# Nanobody design review: OsmC

The target was osmotically inducible protein OsmC from an unclassified Chloroflexota bacterium.

Target sequence: MGPVTVRWVEGTMQLASDSNGTSIVIGWSPDPEHRWAGVKASDLLLISAAACAAHDVIEILRKKREPLIKLKVICSGEQQPDPPYTFTHIHLHYMAKGAVKPRSLERAIDLSENNYCSVISTLRPGVPITSDYEIVE

Starting nanobody, numbered sequentially rather than by an antibody scheme: QVQLQESGGGLVQPGGSLRLSCAASGFISKNYPMRWYRQAPGEEREFVAFISSSGSRTNYADSVKGRFTISRDNGKNTLYLQMNSLKPEDTAVYFCVALDEKKGFSWGQGTQVTVSS

Computed backbone of the complex, before any changes:
């Protein structure tokens, strides 16, 4: 898929564009009087995993006609303390709102993480990935 | 950021019981999903137990299922781990862990559990 582009703008600022032409800012402002922050580059790895997994879970629950109202995925990475700060563990915590059956959510997560999510399947050989969930009605 | 302090560790004989506590303090914006992890000497940290924000859902590692019980008291901002039928293999430093959706994982300092005759 892709291509994607990343273009240096100035200082630490970069402009990234995906294959659809949508852009995001990467970097941060060093000026304390005019603070801004774009996306942290290493967070894009975690965002891609979370978004990929979320898409699968939403679609699977929709096909099962589960009444999902909201879904949030908190994806955290543990890293080595020194450069290159390699990810040593990635964890996904799913928070679902609605009268969703626990077994349906468990199955959706399992299908996504083990069968459908291209990002998780690509990352798993190199980093342990774990998950859990909760449901709020 | 939330601050976590474990207590209740100690030396116990095989077959005995211990109850670990984890007090949350500092900036607490909501009830967090919470976990217990443990680390034996020379080994990587391993998952022990999970409890949801409300306490309504729990999950356990296979090695402790049936022997350990995770619980929480959200009124006191305290997490518990009841450990029964302890085995020498349960010897480790036990950590409580909170997941904040904005700040990520917050780890406690750990409490030593030693199971030995």
């Amino acid at each position: 898929m892709g291509p994607v582009t990343v273009r240096w703008v100035e200082g630490t600022m970069q402009l990234a564009s995906d294959s659809n032409g949508t852009s995001i800012v990467i970097g941060w402002s060093p000026d304390p009087e005019h603070r801004w922050a774009g996306v942290k580059a290493s967070d894009l790895l975690l965002i891609s995993a979370a978004a990929c997994a979320a898409h699968d879970v939403i679609e699977i629950l929709r096909k099962k006609r589960e009444p999902l109202i909201k879904l949030k995925v908190i994806c955290s990475g543990e890293q080595q303390p020194d450069p290159p700060y390699t990810f040593t563990h990635i964890h996904l915590h799913y928070m679902a709102k609605g009268a969703v059956k626990p077994r349906s959510l468990e199955r959706a997560i399992d299908l996504s993480e083990n069968n459908y999510c291209s990002v998780i399947s690509t990352l798993r050989p190199g980093v342990p990935i774990t998950s859990d969930y909760e449901i709020v009605e | 950021q939330v601050q976590l302090q474990e207590s209740g560790g100690g030396l116990v004989q095989p077959g005995g019981s211990l109850r670990l506590s984890c007090a949350a303090s500092g900036f607490i914006s909501k009830n967090y999903p919470m976990r217990w992890y443990r680390q034996a000497p020379g080994e990587e940290r391993e998952f022990v137990a999970f409890i949801s924000s409300s306490g309504s859902r729990t999950n356990y590692a296979d090695s402790v299922k049936g022997r350990f019980t995770i619980s929480r008291d959200n009124g006191k901002n305290t997490l518990y781990l009841q450990m029964n039928s302890l085995k020498p293999e349960d010897t480790a430093v036990y950590f409580c862990v909170a997941l904040d959706e904005k700040k990520g994982f917050s780890w406690g300092q750990g409490t030593q559990v030693t199971v030995s005759s």

All structures and changes in binding reported here were predicted, not measured.

## The CDR loops against the target's strands

The Pro33→Gly + Arg57→Phe + Phe105→Leu mutant had a far tighter predicted grip than the starting design. In CDR1, Gly33 gave up proline's contact with target His93. In CDR2, Arg57 had rested against target Tyr133 alone, whereas Phe57 also covered Glu134 and Ile135, plausibly because a flat, nonpolar ring suited that surface. In CDR3, Leu105 kept the contact with target His91 and replaced packing against Ser76 with a backbone hydrogen bond.

The pose also shifted. Binder Arg35 moved its hydrogen bond from target His91 to His93, binder Tyr37 settled against target His91 and Thr130, and binder Phe50 left target Asp132. No single mutation could be credited, and all three entered the working design.

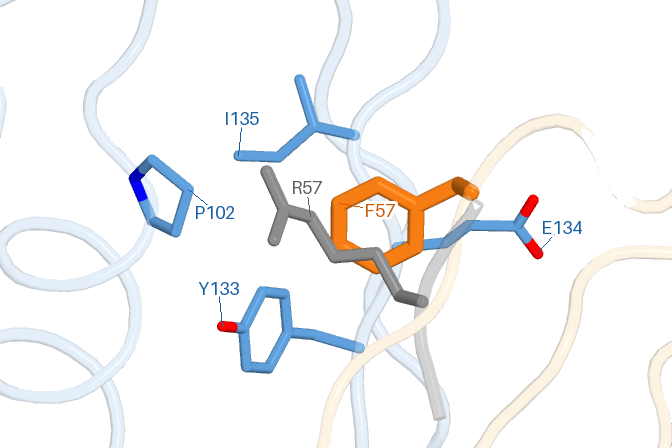
Arg57→Phe beside target Tyr133, Glu134 and Ile135, with the old side chain in gray, the new one in orange and target residues in blue. Only one of the repeated predictions is pictured each time, with dashes for its possible hydrogen bonds; a bond that most other predictions lack is treated as absent in the text.

Compared with the working design, the binder carrying Arg35→Gly + Asn59→Val + Leu105→Gly showed a large loss of predicted affinity. No reliable pose emerged, so only the former contacts offered clues. Arg35 in CDR1 had bonded to target His93 and paired with Asp132, while Asn59 in CDR2 had packed against and hydrogen-bonded to target Tyr133. Neither replacement had a polar side chain, and Gly105 had none to lay against target His91.

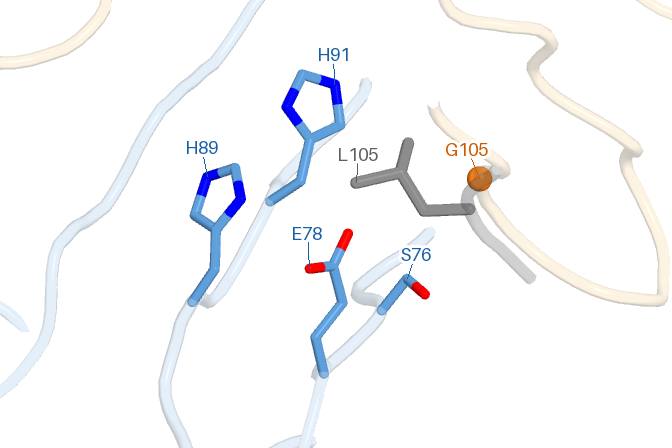
Leu105→Gly overlaid on the earlier pose, near target Ser76 and His91.

With Arg35→Lys + Asn59→Val + Glu101→Thr, the complex was predicted to form much less readily. Its geometry was uncertain. Lysine kept the charge but lacked arginine's broad, branched tip, which may have been needed to engage target His93 and Asp132 together. Val59 again lacked a hydrogen-bonding group, and Thr101 in CDR3 could not reproduce glutamate's salt bridge to target Lys72.

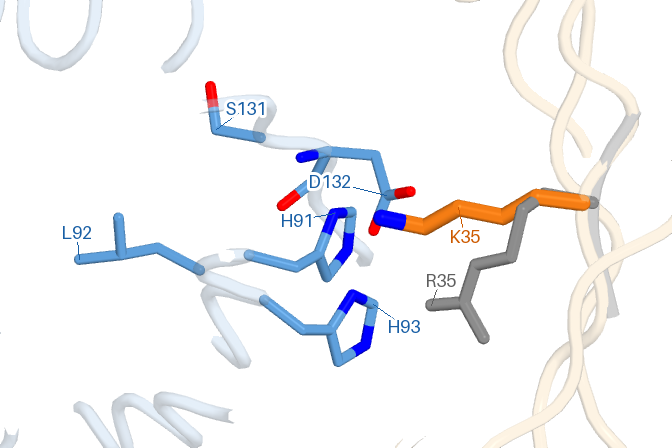
Arg35→Lys overlaid on the earlier pose, near target His93 and Asp132.

Asn59→Asp + Leu105→Phe rendered the binder far less potent in the prediction, with no dependable placement. Aspartate resembles asparagine in shape, but its charged side chain cannot donate a hydrogen bond, which may have mattered beside target Tyr133. Phe105 had been accommodated in the starting design but might have fitted the shifted pose less well.

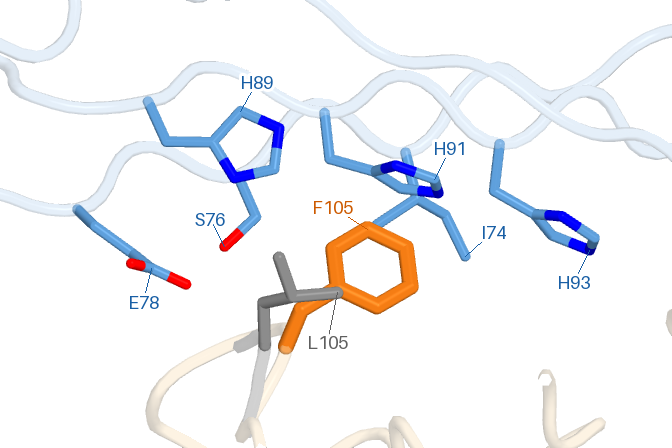
Leu105→Phe overlaid on the earlier pose, near target Ser76, His91 and His93.

The modelled grip of the Arg35→Gly + Phe57→His mutant loosened sharply. It found no convincing pose. Glycine removed the side chain linking target His93 and Asp132, while histidine offered a smaller, more polar ring to target Tyr133, Glu134 and Ile135. Either could have been responsible.

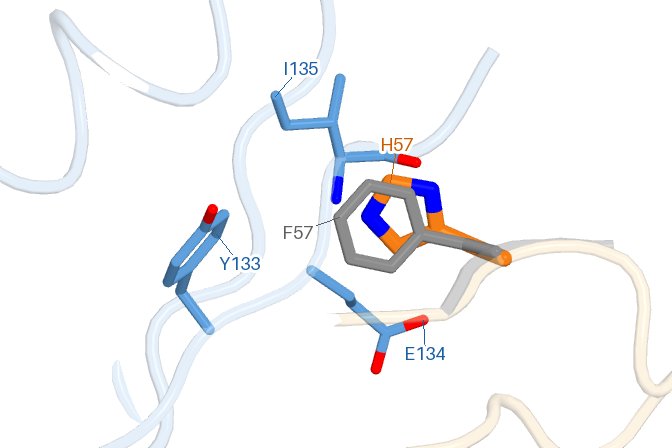
Phe57→His overlaid on the earlier pose, beside target Tyr133, Glu134 and Ile135.

## Around target Ile74, His93 and Asp132

For Asn59→Arg + Leu99→Tyr, the computed result was a loss of binding relative to the working design. Arg59 kept the packing and hydrogen bond with target Tyr133 and added a salt bridge to target Glu106. In CDR3, Leu99 had touched both target Ile74 and His93, but Tyr99 touched only Ile74. Binder Tyr32 also reached target Ile74, while binder Glu101 lost target Lys72 and Ile74, and binder Leu105 lost its bond to target Ser76. The bulkier tyrosine may have displaced CDR3, outweighing the new salt bridge.

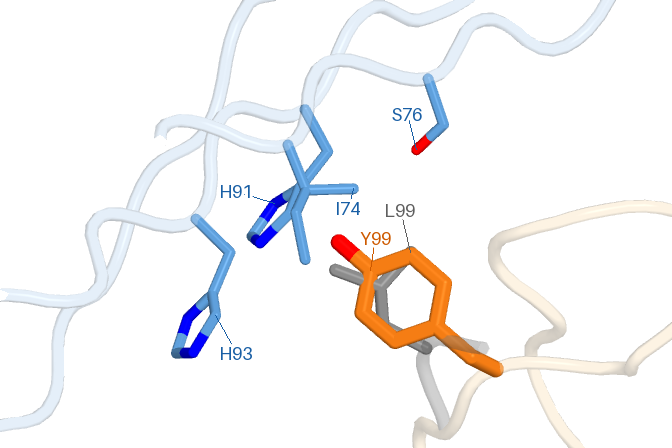
Leu99→Tyr near target Ile74 and His93.

The predicted grip of the Arg35→Lys + Phe50→Lys + Leu99→Tyr mutant was far looser than the working design's. No trustworthy complex was obtained. Phe50 in CDR2 had lain against target His93 and Glu134, and lysine replaced that ring with a flexible, charged chain. All three original residues had touched target His93, so their joint replacement probably undermined that part of the interface.

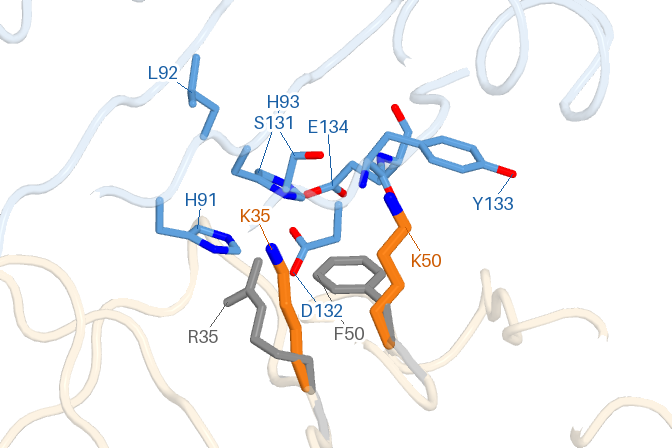
Phe50→Lys and Arg35→Lys overlaid on the earlier pose, near target His93, Asp132 and Glu134.

The binder carrying Arg35→Asp + Phe57→Leu showed a steep drop in predicted affinity. Its position remained unresolved. Aspartate put a negative charge where arginine had paired with target Asp132, probably turning attraction into repulsion, and leucine offered less surface than phenylalanine to target Tyr133, Glu134 and Ile135.

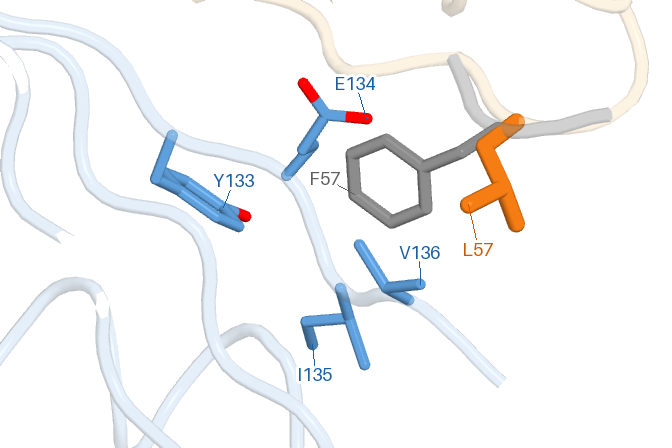
Phe57→Leu overlaid on the earlier pose, beside target Tyr133, Glu134 and Ile135.

## The CDR1 loop

With Lys30→Ser + Asn31→Asp, the complex was expected to form more readily. Neither position touched the target consistently, before or after. Neighbouring binder Tyr32 came to rest on target Ile74 and Met95, while binder Tyr37 left target His91 and binder Glu101 lost target Lys72 and Ile74. The loop's shape or its more negative charge may have helped, but the contacts did not clearly explain the gain. Both mutations joined the working design.

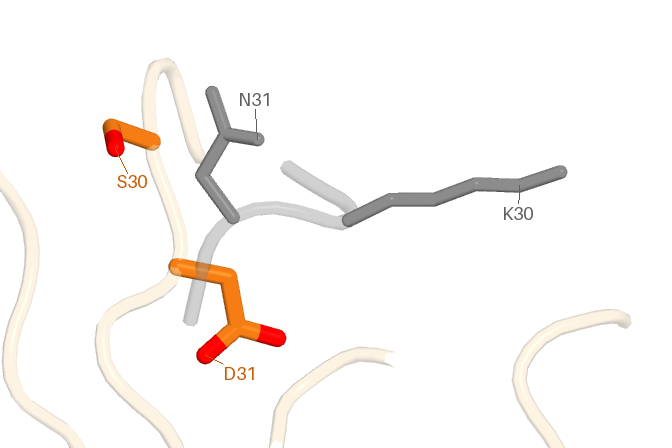
Lys30→Ser and Asn31→Asp, with the old binder overlaid on the new pose and no target residue close enough to draw.

## CDR2 along target Tyr133 to Ile135

Phe57→Leu + Asn59→Thr made the binder much less potent in the model. Leu57 retained target Tyr133 but lost Glu134 and Ile135, and Thr59 still touched Tyr133 without the hydrogen bond. In the framework, binder Tyr37 lost hydrogen bonds to target Asp132 and the Ser131 backbone, and binder Phe47 came away from target Asp132. This suggested that positions 57 and 59 together helped seat the framework on that strand.

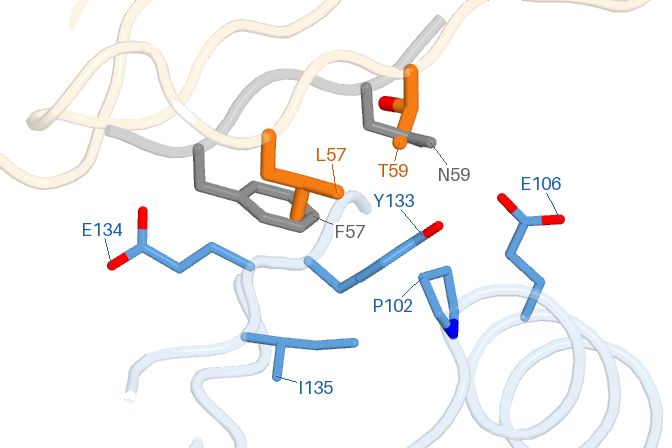
Phe57→Leu and Asn59→Thr near target Tyr133, Glu134 and Ile135.

The predicted grip of the Phe57→Leu + Asn59→Leu + Leu105→Arg mutant weakened greatly. No pose could be relied on. The two new leucines offered neither the ring nor the hydrogen bond that had met target Tyr133, and Arg105 brought a long, charged side chain to the spot where leucine had rested on target His91.

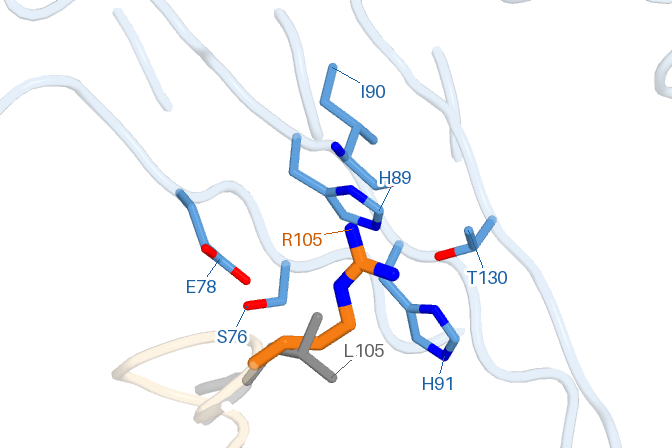
Leu105→Arg overlaid on the earlier pose, near target Ser76, Glu78 and His91.

For Phe50→Ile + Phe57→Ile + Leu99→Ile, predicted binding fell far below that of the working design. The arrangement of the complex was doubtful. All three positions stayed hydrophobic, so shape probably mattered. Isoleucine branches close to the backbone and might not have matched the rings along target Glu134 or leucine's reach across target Ile74 and His93.

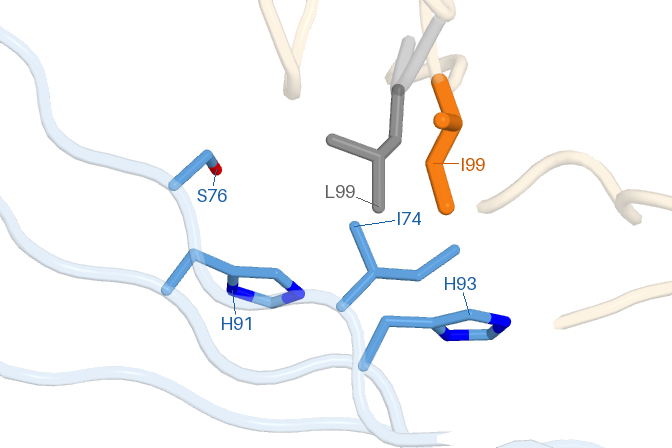
Leu99→Ile near target Ile74 and His93.

## The aromatic contacts and CDR3

The Tyr32→Met + Phe50→Pro + Ser52→Tyr mutant had a much looser modelled grip. It did not settle into a credible pose. Methionine replaced the ring on target Ile74 and Met95, while proline removed the one on target His93 and Glu134 and may have distorted the binder's strand. In CDR2, Ser52 had only grazed target Glu134, where tyrosine might have been too large.

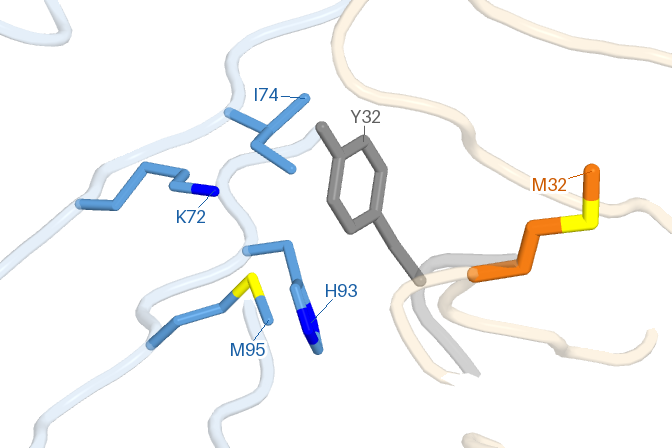
Tyr32→Met near target Ile74 and Met95.

The binder carrying Ser29→Phe + Phe57→Arg + Leu105→Phe suffered a large loss of computed affinity. Its docking was uncertain. Ser29 in CDR1 had made no lasting target contact. The other two mutations restored starting residues, giving up the ring along target Tyr133 to Ile135 and the leucine on target His91. This was consistent with one or both having contributed to the first mutant's gain, though Phe29 clouded the comparison.

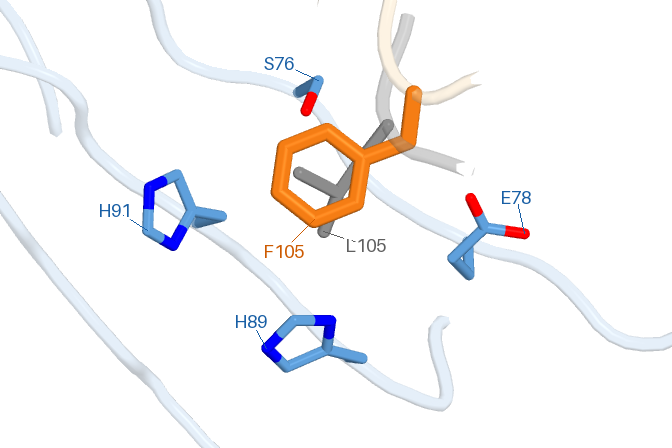
Leu105→Phe near target Ser76 and His91.

With Phe50→Pro + Gly104→Lys, the complex was predicted to form far less readily. The model gave no firm placement. Proline again removed the ring against target His93 and Glu134. Gly104 had only brushed target Ser76, but lysine could have crowded that spot or restricted the CDR3 backbone.

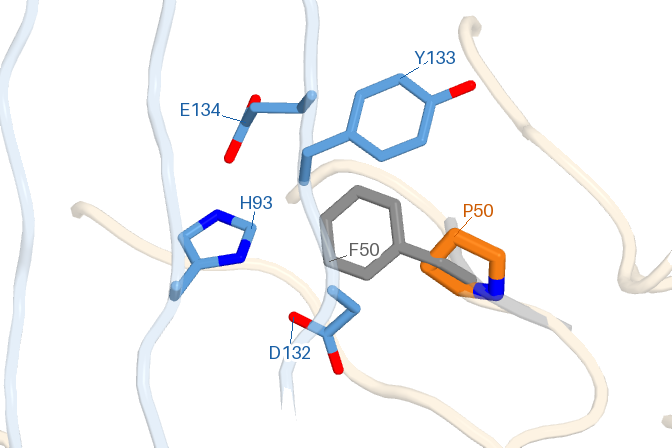
Phe50→Pro overlaid on the earlier pose, near target His93 and Glu134.

Phe57→Arg + Leu105→Tyr left the binder far less potent by prediction. Again there was no reliable pose. Arginine had touched only target Tyr133 in the starting design, and tyrosine placed a bulky ring where leucine had fitted between target Ser76 and His91. Their effects could not be separated.

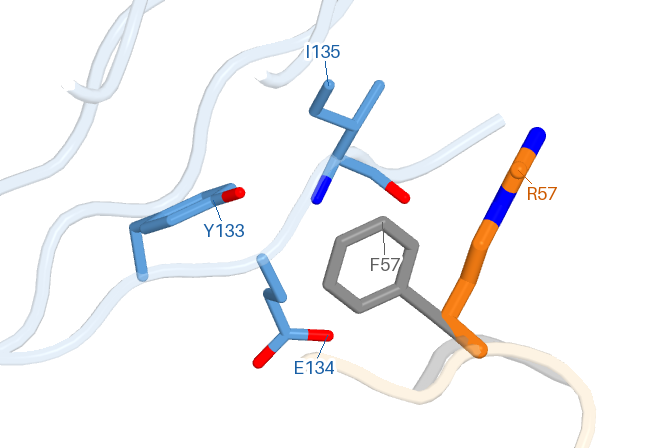
Phe57→Arg overlaid on the earlier pose, beside target Tyr133, Glu134 and Ile135.

## The interface as a whole

The best design carried Lys30→Ser + Asn31→Asp + Pro33→Gly + Arg57→Phe + Phe105→Leu. It was predicted to bind far better than the starting nanobody, with a confidently modelled interface.

Final sequence: QVQLQESGGGLVQPGGSLRLSCAASGFISSDYGMRWYRQAPGEEREFVAFISSSGSFTNYADSVKGRFTISRDNGKNTLYLQMNSLKPEDTAVYFCVALDEKKGLSWGQGTQVTVSS

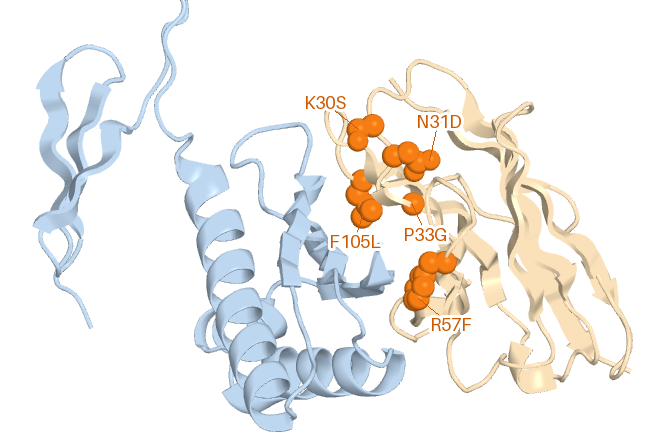
The final complex, with the target in pale blue, the binder in pale orange and side chains that differ from the start as orange spheres.

The predictions favored broad coverage of the target's exposed strands, though no mutation was tested alone. The preferred binder had rings at Phe57 along target Tyr133 to Ile135, Phe50 on target His93 and Glu134, and Tyr32 on target Ile74 and Met95. It had compact leucines at position 99, across target Ile74 and His93, and at 105, on target His91. Its polar anchors were Arg35, joining target His93 and Asp132, and Asn59, bonding to target Tyr133. Ser30, Asp31 and Gly33 were favored without steady contacts of their own.

The framework contributed as well. Binder Tyr37 and Phe47 met the target's Thr130 to Asp132 stretch, and binder Trp107 met target Glu78 and His89. Binder Asp62 paired with target Arg103, although it lay near the like-charged target Glu106, as binder Lys65 did near Arg103.

Within the combinations tried, the predictions argued against replacing binder Arg35, even with lysine, or Asn59, even with aspartate. They also disfavored giving up the phenylalanines at 50 and 57, putting larger side chains at 99 or 105, and assuming that an added salt bridge or similar hydrophobicity would make up for a poorer fit.